The target is an Hpt domain-containing protein from Cytophagales.

Target sequence: MALLHPVGEHTIDHERLNKLHSGDRRQIISVFQLFLDEVLPDFLELEQGMQQQQWPEVADMAHKIVPWVGMVGLTSLETELRSLEKQAKHNPTTQSMTASWDRFKAGLDRTVPLLRQELARME

Starting binder: SERIRQNIEVLYNMLAFAEPETFLDFVRWFAEKVRRRGETGPSVDLLHQAAATDDADEALRFLLEGAS

In silico complex, binder last:
Amino acid sequence: MALLHPVGEHTIDHERLNKLHSGDRRQIISVFQLFLDEVLPDFLELEQGMQQQQWPEVADMAHKIVPWVGMVGLTSLETELRSLEKQAKHNPTTQSMTASWDRFKAGLDRTVPLLRQELARME
Amino acid sequence: SERIRQNIEVLYNMLAFAEPETFLDFVRWFAEKVRRRGETGPSVDLLHQAAATDDADEALRFLLEGAS
């Protein structure tokens, strides 16, 4: 039985995506490619910081990554990552941080295939 | 190498939709990423020159050369 997605549907926010890039298909393709090639690996470092409970480093890495999540139109995931950044800066607990990370990572894993599908459609 | 060149091209295209300081932050982000990986080469040298300036037009000139 496939797992249900109990909270929030993470989809590509096409209205925001087109607004950010002025409807420039070639630019959107290029930003998607950069995200998949360069930004996704940063989440491995973020996960390492989570596993080591290095909250200041987690906050710093999340801060730098948040804008890239927005640039590919992942508005709801951007909001989740920004919330994780804020939690890491203000009263982090292992339980709250782990729950936040697990939600974000699960959403990201489900959404990356949508980015690849959209990239293929635009090419 | 070729991937770095392609990503430099993405960066300079971003100037069309980002504020100059935001553009510079993206350039610095990518330059730091490349530095930590130990990448070298003429395009990498130009990327670091682009990351070292606070003038978006000068950074753009370095990126354009690095993408060629």

All structures and binding effects described here are predicted by computation, and none is measured in a laboratory.

## Round 1: N13H/K33Q

The starting binder is the first template, the design to beat. Its Asn13, on helix 1, touches target Gln27. Its Lys33, on helix 2, lies against target Glu38, hydrogen-bonds to that residue's backbone and forms a salt bridge with target Asp42.

In mutant N13H/K33Q, predicted binding is sharply diminished. The complex cannot be placed reliably, so new contacts are unknown. Losing the lysine's charge beside two acidic residues is a plausible cause, though this pair does not isolate it. Both mutations are dropped.

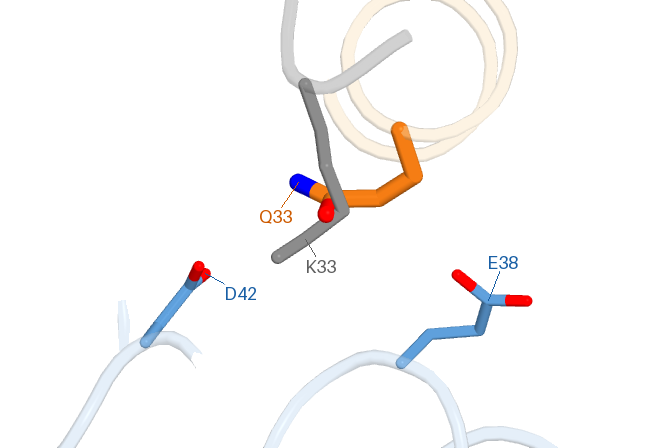
K33Q beside target Glu38 and Asp42, with the old side chain gray, the new one orange and target residues blue. Each close-up shows one of several predicted models, with close polar atoms joined by dashes; only those that persist from model to model count as bonds in the text.

## Round 2: F30Y

Binder Phe30, on helix 2, rests against target Glu38. The modelled interaction between the target and the F30Y variant benefits greatly.

Tyr30 keeps that contact, while binder Arg3 now touches target Gln33, and binder Gln6 meets target Ser30 and hydrogen-bonds to Gln33. The hydroxyl shows no hydrogen bond of its own to the target, but a more polar ring may suit this acidic surface. F30Y enters the template.

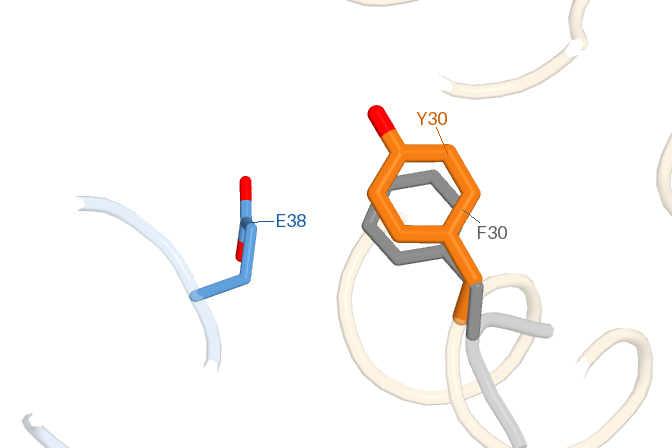
F30Y next to target Glu38.

## Round 3: L11F/N13R

On binder helix 1, Leu11 touches target Trp68 and Asn13 touches target Gln27. With L11F/N13R, predicted binding deteriorates badly versus the template.

Phe11 reaches target Leu34 as well as Trp68, and Arg13 keeps Gln27 while adding a salt bridge to target Asp24. Binder Arg3 and Gln6, however, lose their packing against target Gln33 and Ser30. The larger side chains may disturb the helix's fit, though neither can be blamed alone. The template stands.

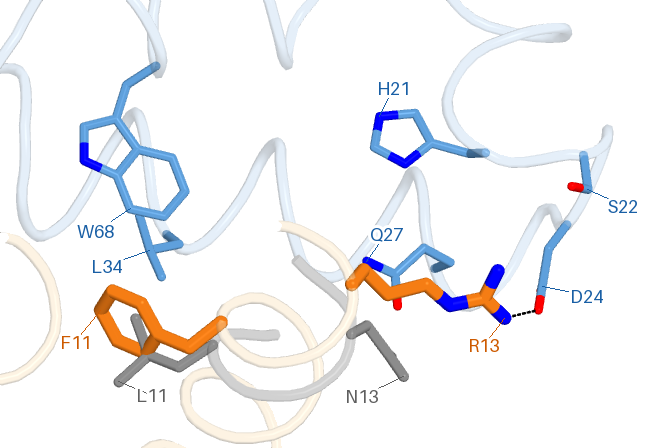
L11F/N13R with target His21, Asp24, Gln27, Leu34 and Trp68.

## Round 4: V10Q/M14F

Binder Val10 nestles among target Ser30, Val31, Leu34 and Trp68, and binder Met14, a turn along helix 1, touches target Trp68 and Met71. V10Q/M14F is predicted to render the binder far less potent at binding the target.

No dependable arrangement of the complex emerges. A polar glutamine in a largely hydrophobic site could be responsible, as could a rigid ring replacing flexible methionine. Neither is kept.

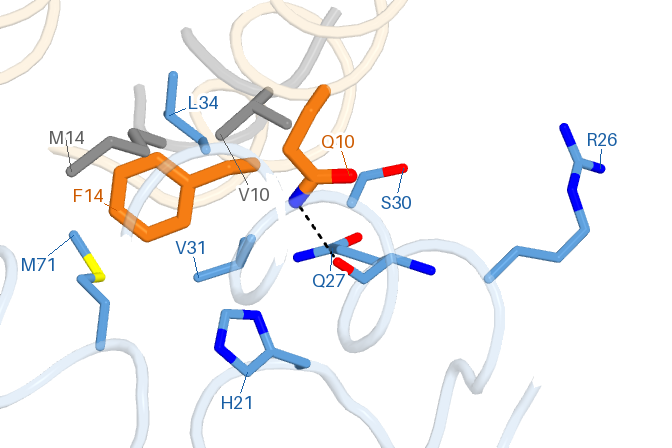
V10Q/M14F with target Ser30, Val31, Leu34 and Met71.

## Round 5: N7R

Binder Asn7, on helix 1, sits against target Leu34. Checked in silico, N7R looks like a downgrade.

Arg7 keeps Leu34 and forms a salt bridge with target Asp37, but the contacts that binder Arg3 and Gln6 gained in round 2 disappear. The new charge pair apparently does not repay the disturbance from a larger side chain. Asn7 stays.

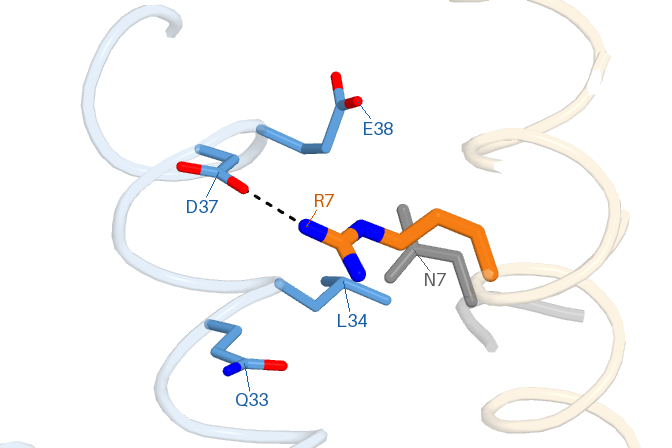
N7R among target Gln33, Leu34, Asp37 and Glu38.

## Round 6: W29Y

Binder Trp29, on helix 2, spans target Leu34, Glu38, Val39 and Trp68 and hydrogen-bonds to Asp42. In mutant W29Y, computed binding is essentially preserved.

Tyr29 retains Val39, Trp68 and the hydrogen bond but no longer reaches Leu34 or Glu38. Elsewhere, some contacts form and others lapse. The smaller ring seems an adequate substitute, but with no advantage the template keeps Trp29.

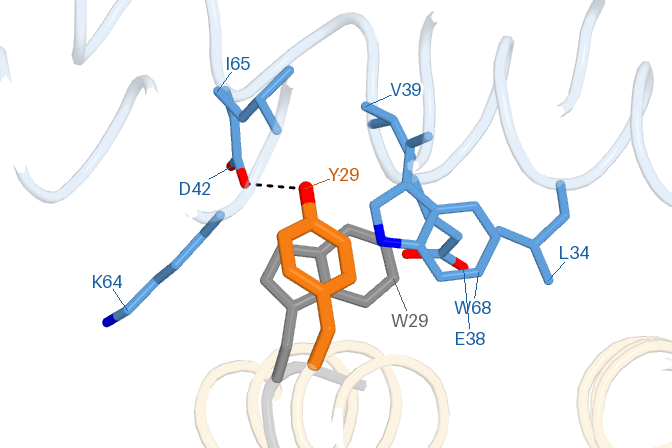
W29Y with target Leu34, Glu38, Val39, Asp42 and Trp68.

## Round 7: N13Y

Binder Asn13 leans on target Gln27. The predicted interaction between the target and the N13Y variant is largely unaffected.

Tyr13 touches the same glutamine and finds no other partner, which suggests there is room for a ring but little use for one. The template is unchanged.

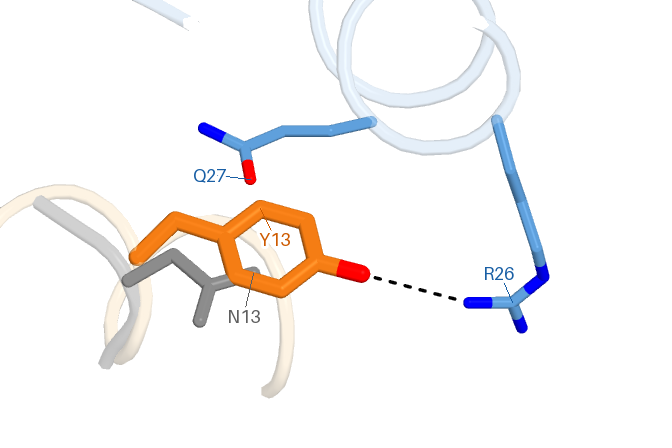
N13Y near target Arg26 and Gln27.

## Round 8: F17I

Binder Phe17, at the end of helix 1, contacts target Met71. With F17I, modelled binding improves over the template.

Ile17 touches target Leu20 and His21 as well as Met71. Binder Thr22 gains target Pro67 and binder Phe26 gains Met71, although binder Arg3 and Gln6 lose some packing. The compact, branched side chain may let this end of the binder settle against the hydrophobic patch. F17I is carried forward.

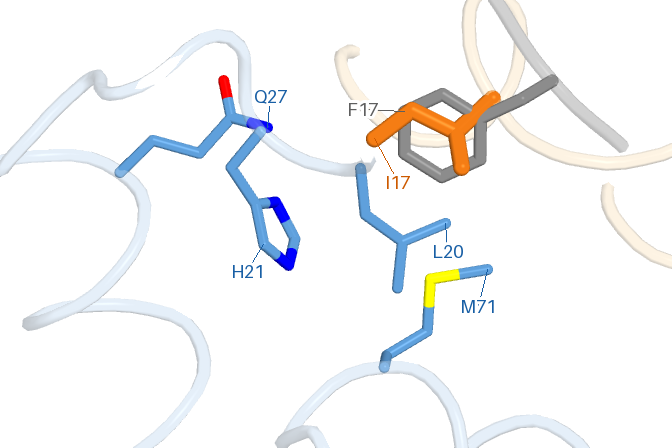
F17I among target Leu20, His21, Gln27 and Met71.

## Round 9: M14L/A18L

Binder Met14 lies against target Trp68 and Met71, while Ala18, in the binder's loop, only grazes Met71. M14L/A18L is expected to leave the binder less potent at binding than the template.

Leu14 keeps both partners and Leu18 engages Met71, but binder Val10 loses target Trp68, and binder Asn13 loses both its packing and its hydrogen bond with target Gln27. Either leucine might nudge helix 1 out of place. Both are set aside.

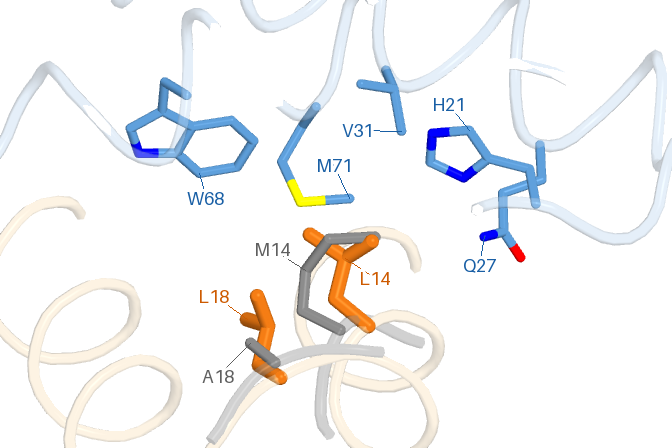
M14L/A18L with target Gln27, Val31, Trp68 and Met71.

## Round 10: K33Y

Binder Lys33 still contacts target Glu38, bonds to its backbone and pairs with target Asp42. Checked in silico, K33Y looks like a severe downgrade.

As in round 1, no trustworthy binding geometry results, and here the lysine is the only residue changed. Neither glutamine nor tyrosine can form a salt bridge, so the site probably needs a positive charge on a flexible chain. Lys33 stays.

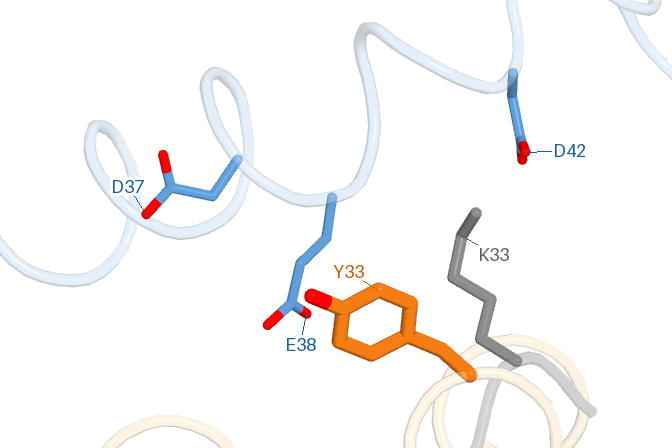
K33Y facing target Asp37, Glu38 and Asp42.

## Round 11: Q6R

Binder Gln6, on helix 1, hydrogen-bonds to target Gln33. For mutant Q6R, predicted binding is preserved at about the same level.

Arg6 keeps that bond, lies along target Ser30 and Gln33, and adds a salt bridge to Asp37. Binder Trp29 also picks up target Lys64. The added contacts bring no evident benefit, perhaps because exposed charges already interact well with water. Q6R is not adopted.

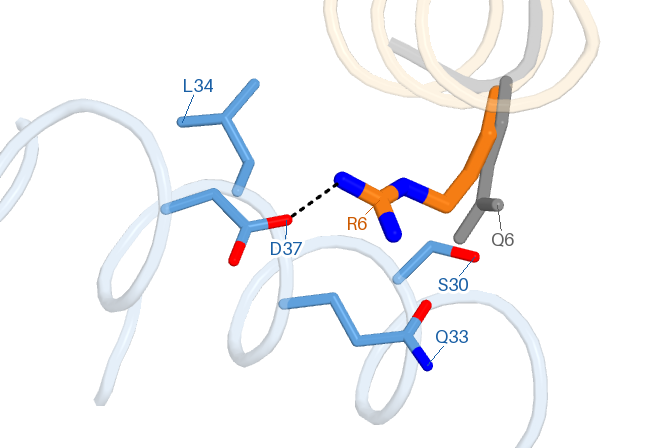
Q6R with target Ser30, Gln33, Leu34 and Asp37.

## Round 12: N7Y

Binder Asn7 touches only target Leu34. The computed interaction between the target and the N7Y variant suffers heavily.

Tyr7 contacts target Leu34, Glu38 and Trp68 and hydrogen-bonds to Trp68, but the binder shifts. Its Arg3 and Gln6 find new partners, while its Val10 loses target Ser30 and its Asn13 loses target Gln27. Together with N7R, this suggests that bulk at position 7 disrupts the fit of helix 1. The template keeps Asn7.

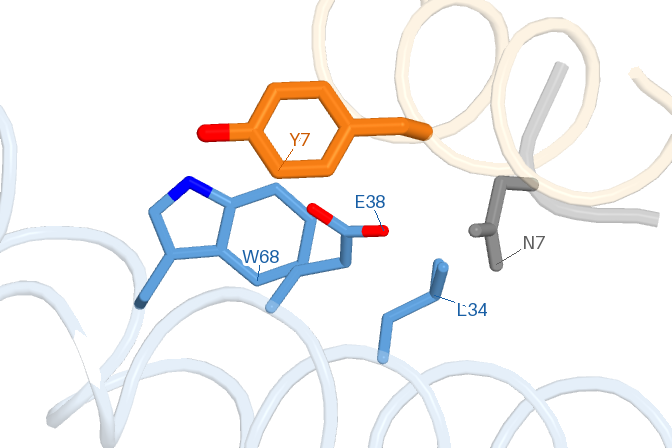
N7Y against target Leu34, Glu38 and Trp68.

## Round 13: N13H

Binder Asn13 both touches and hydrogen-bonds to target Gln27. With N13H, predicted binding holds steady versus the template.

His13 reproduces both interactions, as a polar ring reasonably can. This points to K33Q as the likely source of the loss in round 1, although the template has since changed. Asn13 remains.

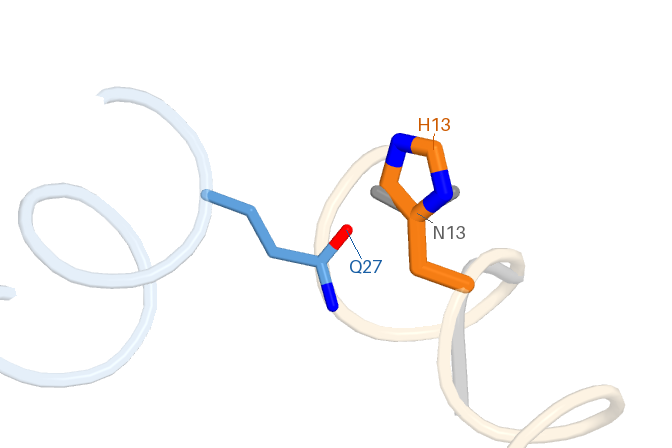
N13H beside target Gln27.

## Round 14: M14L/F26I

Binder Met14 contacts target Trp68 and Met71, and binder Phe26, on helix 2, covers both of these plus Pro67. By prediction, M14L/F26I renders the binder much less potent at binding the target.

Leu14 keeps its partners, but Ile26 reaches only Trp68. Binder Val10 and Asn13 lose the same contacts as in round 9, casting suspicion on the shared M14L, and the shorter isoleucine may add to the cost. Neither mutation is retained.

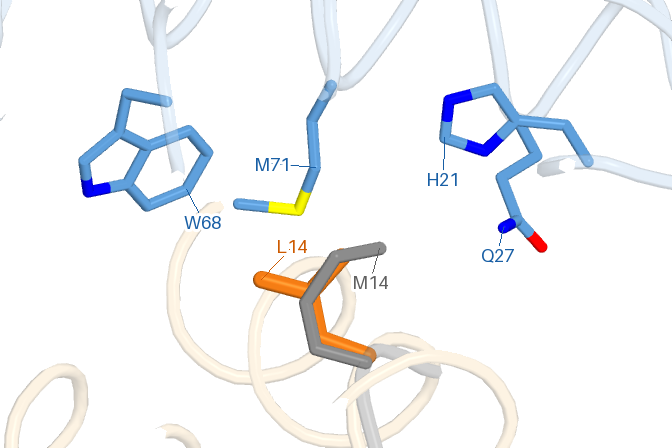
M14L with target His21, Gln27, Trp68 and Met71.

## Round 15: L15G/F26M

Binder Leu15, on helix 1, makes no lasting contact with the target, while binder Phe26 rests on target Pro67, Trp68 and Met71. Checked in silico, L15G/F26M looks like an upgrade.

Gly15 also stays out of the interface, Met26 keeps the ring's partners, and binder Trp29 gains target Lys64. Flexible methionine may fit the patch better, but the contacts explain little and the two effects cannot be separated. Both join the template.

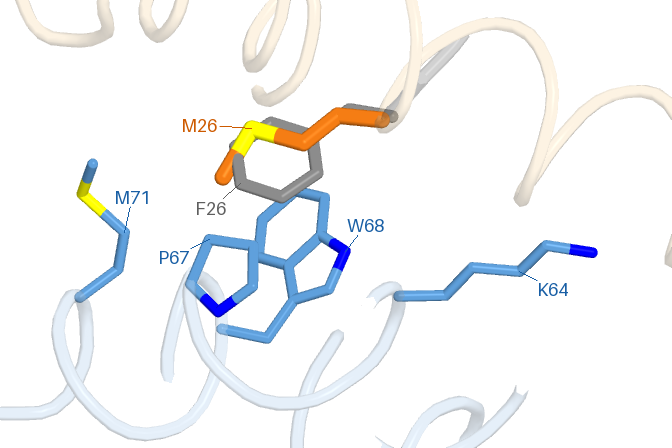
F26M with target Lys64, Pro67, Trp68 and Met71.

## Round 16: A18Y/W29V

Binder Ala18 brushes target Met71. Binder Trp29 contacts target Leu34, Glu38, Val39, Lys64 and Trp68 and hydrogen-bonds to Asp42. In mutant A18Y/W29V, modelled binding is roughly preserved.

Val29 holds only Lys64 and Trp68, and helix 1 loses some hydrophobic contacts. Tyr18, however, lies against target Pro67 and hydrogen-bonds to the backbone of Pro67 and Met71. Gains at the loop may offset the losses. The template stands.

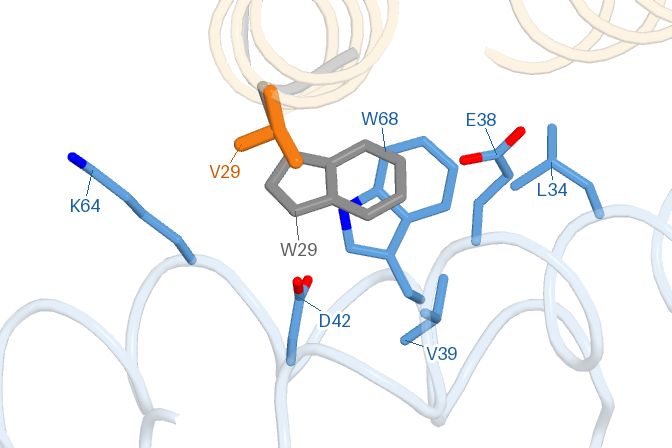
W29V with target Leu34, Glu38, Val39, Asp42, Lys64 and Trp68.

## Round 17: N13T

Binder Asn13 still lies against target Gln27 and hydrogen-bonds to it. The predicted interaction between the target and the N13T variant suffers.

Thr13 has no persistent partner, and the binder moves. Its Ile4 and Asn7 gain contacts, but its Gln6 loses target Gln33 and its Val10 loses target Ser30 and Val31. Short, branched threonine probably cannot reach Gln27 as asparagine, histidine and tyrosine do. N13T is dropped.

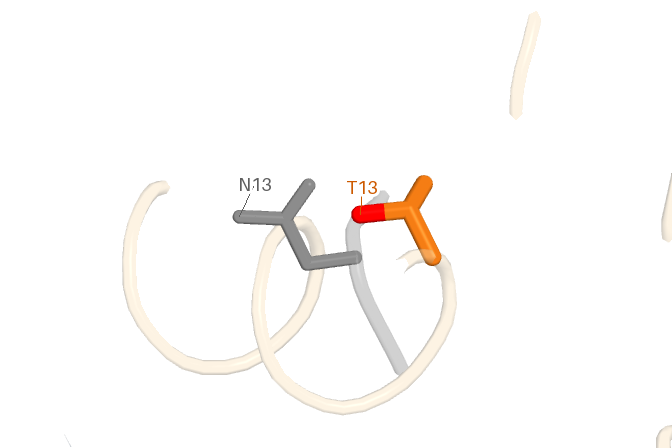
N13T, with the old binder laid onto the new pose and no target residue near enough to draw.

## The best design and what the predictions favor

The best design is the round 15 template, L15G/F17I/F26M/F30Y, which is predicted to bind far better than the starting binder.

Final sequence: SERIRQNIEVLYNMGAIAEPETFLDMVRWYAEKVRRRGETGPSVDLLHQAAATDDADEALRFLLEGAS

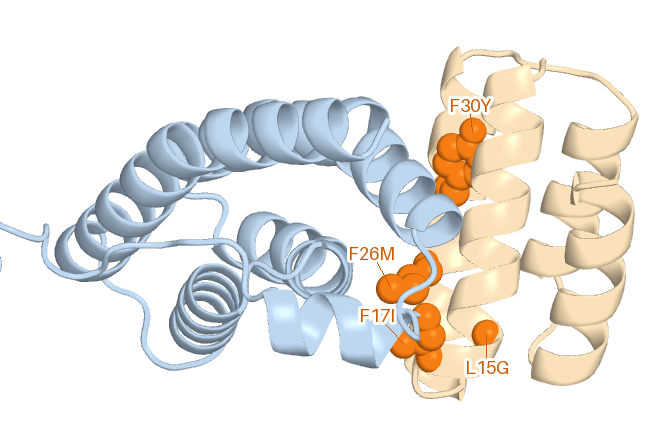
The whole final complex, with the target pale blue, the binder pale orange and side chains that differ from the start as orange spheres.

The predictions favor a hydrophobic center, with binder Val10, Leu11, Met14, Met26 and Trp29 gathered around target Trp68, and a compact Ile17 against target Leu20 and Met71. Position 26 appears to need enough reach to cover target Pro67 and Met71. Position 29 accepts tyrosine, while valine is tested only alongside Tyr18.

On the target's acidic side, the predictions favor Tyr30 against target Glu38 and Lys33 engaging target Glu38 and Asp42. Binder Arg3, Arg36 and Arg37 form further salt bridges with target Asp37, Glu45 and Glu38, respectively, though no mutation tests them. Binder position 7 does best staying small, and position 13 suits a side chain that reaches target Gln27.

The changes to avoid are removing the charge at 33, adding bulk at 7 and placing threonine at 13. Replacements at 10, 11 and 14 also fare poorly, although each is tested only in a pair. An extra salt bridge or hydrogen bond is not enough to improve predicted binding, especially when helix 1 gives up existing contacts to make it.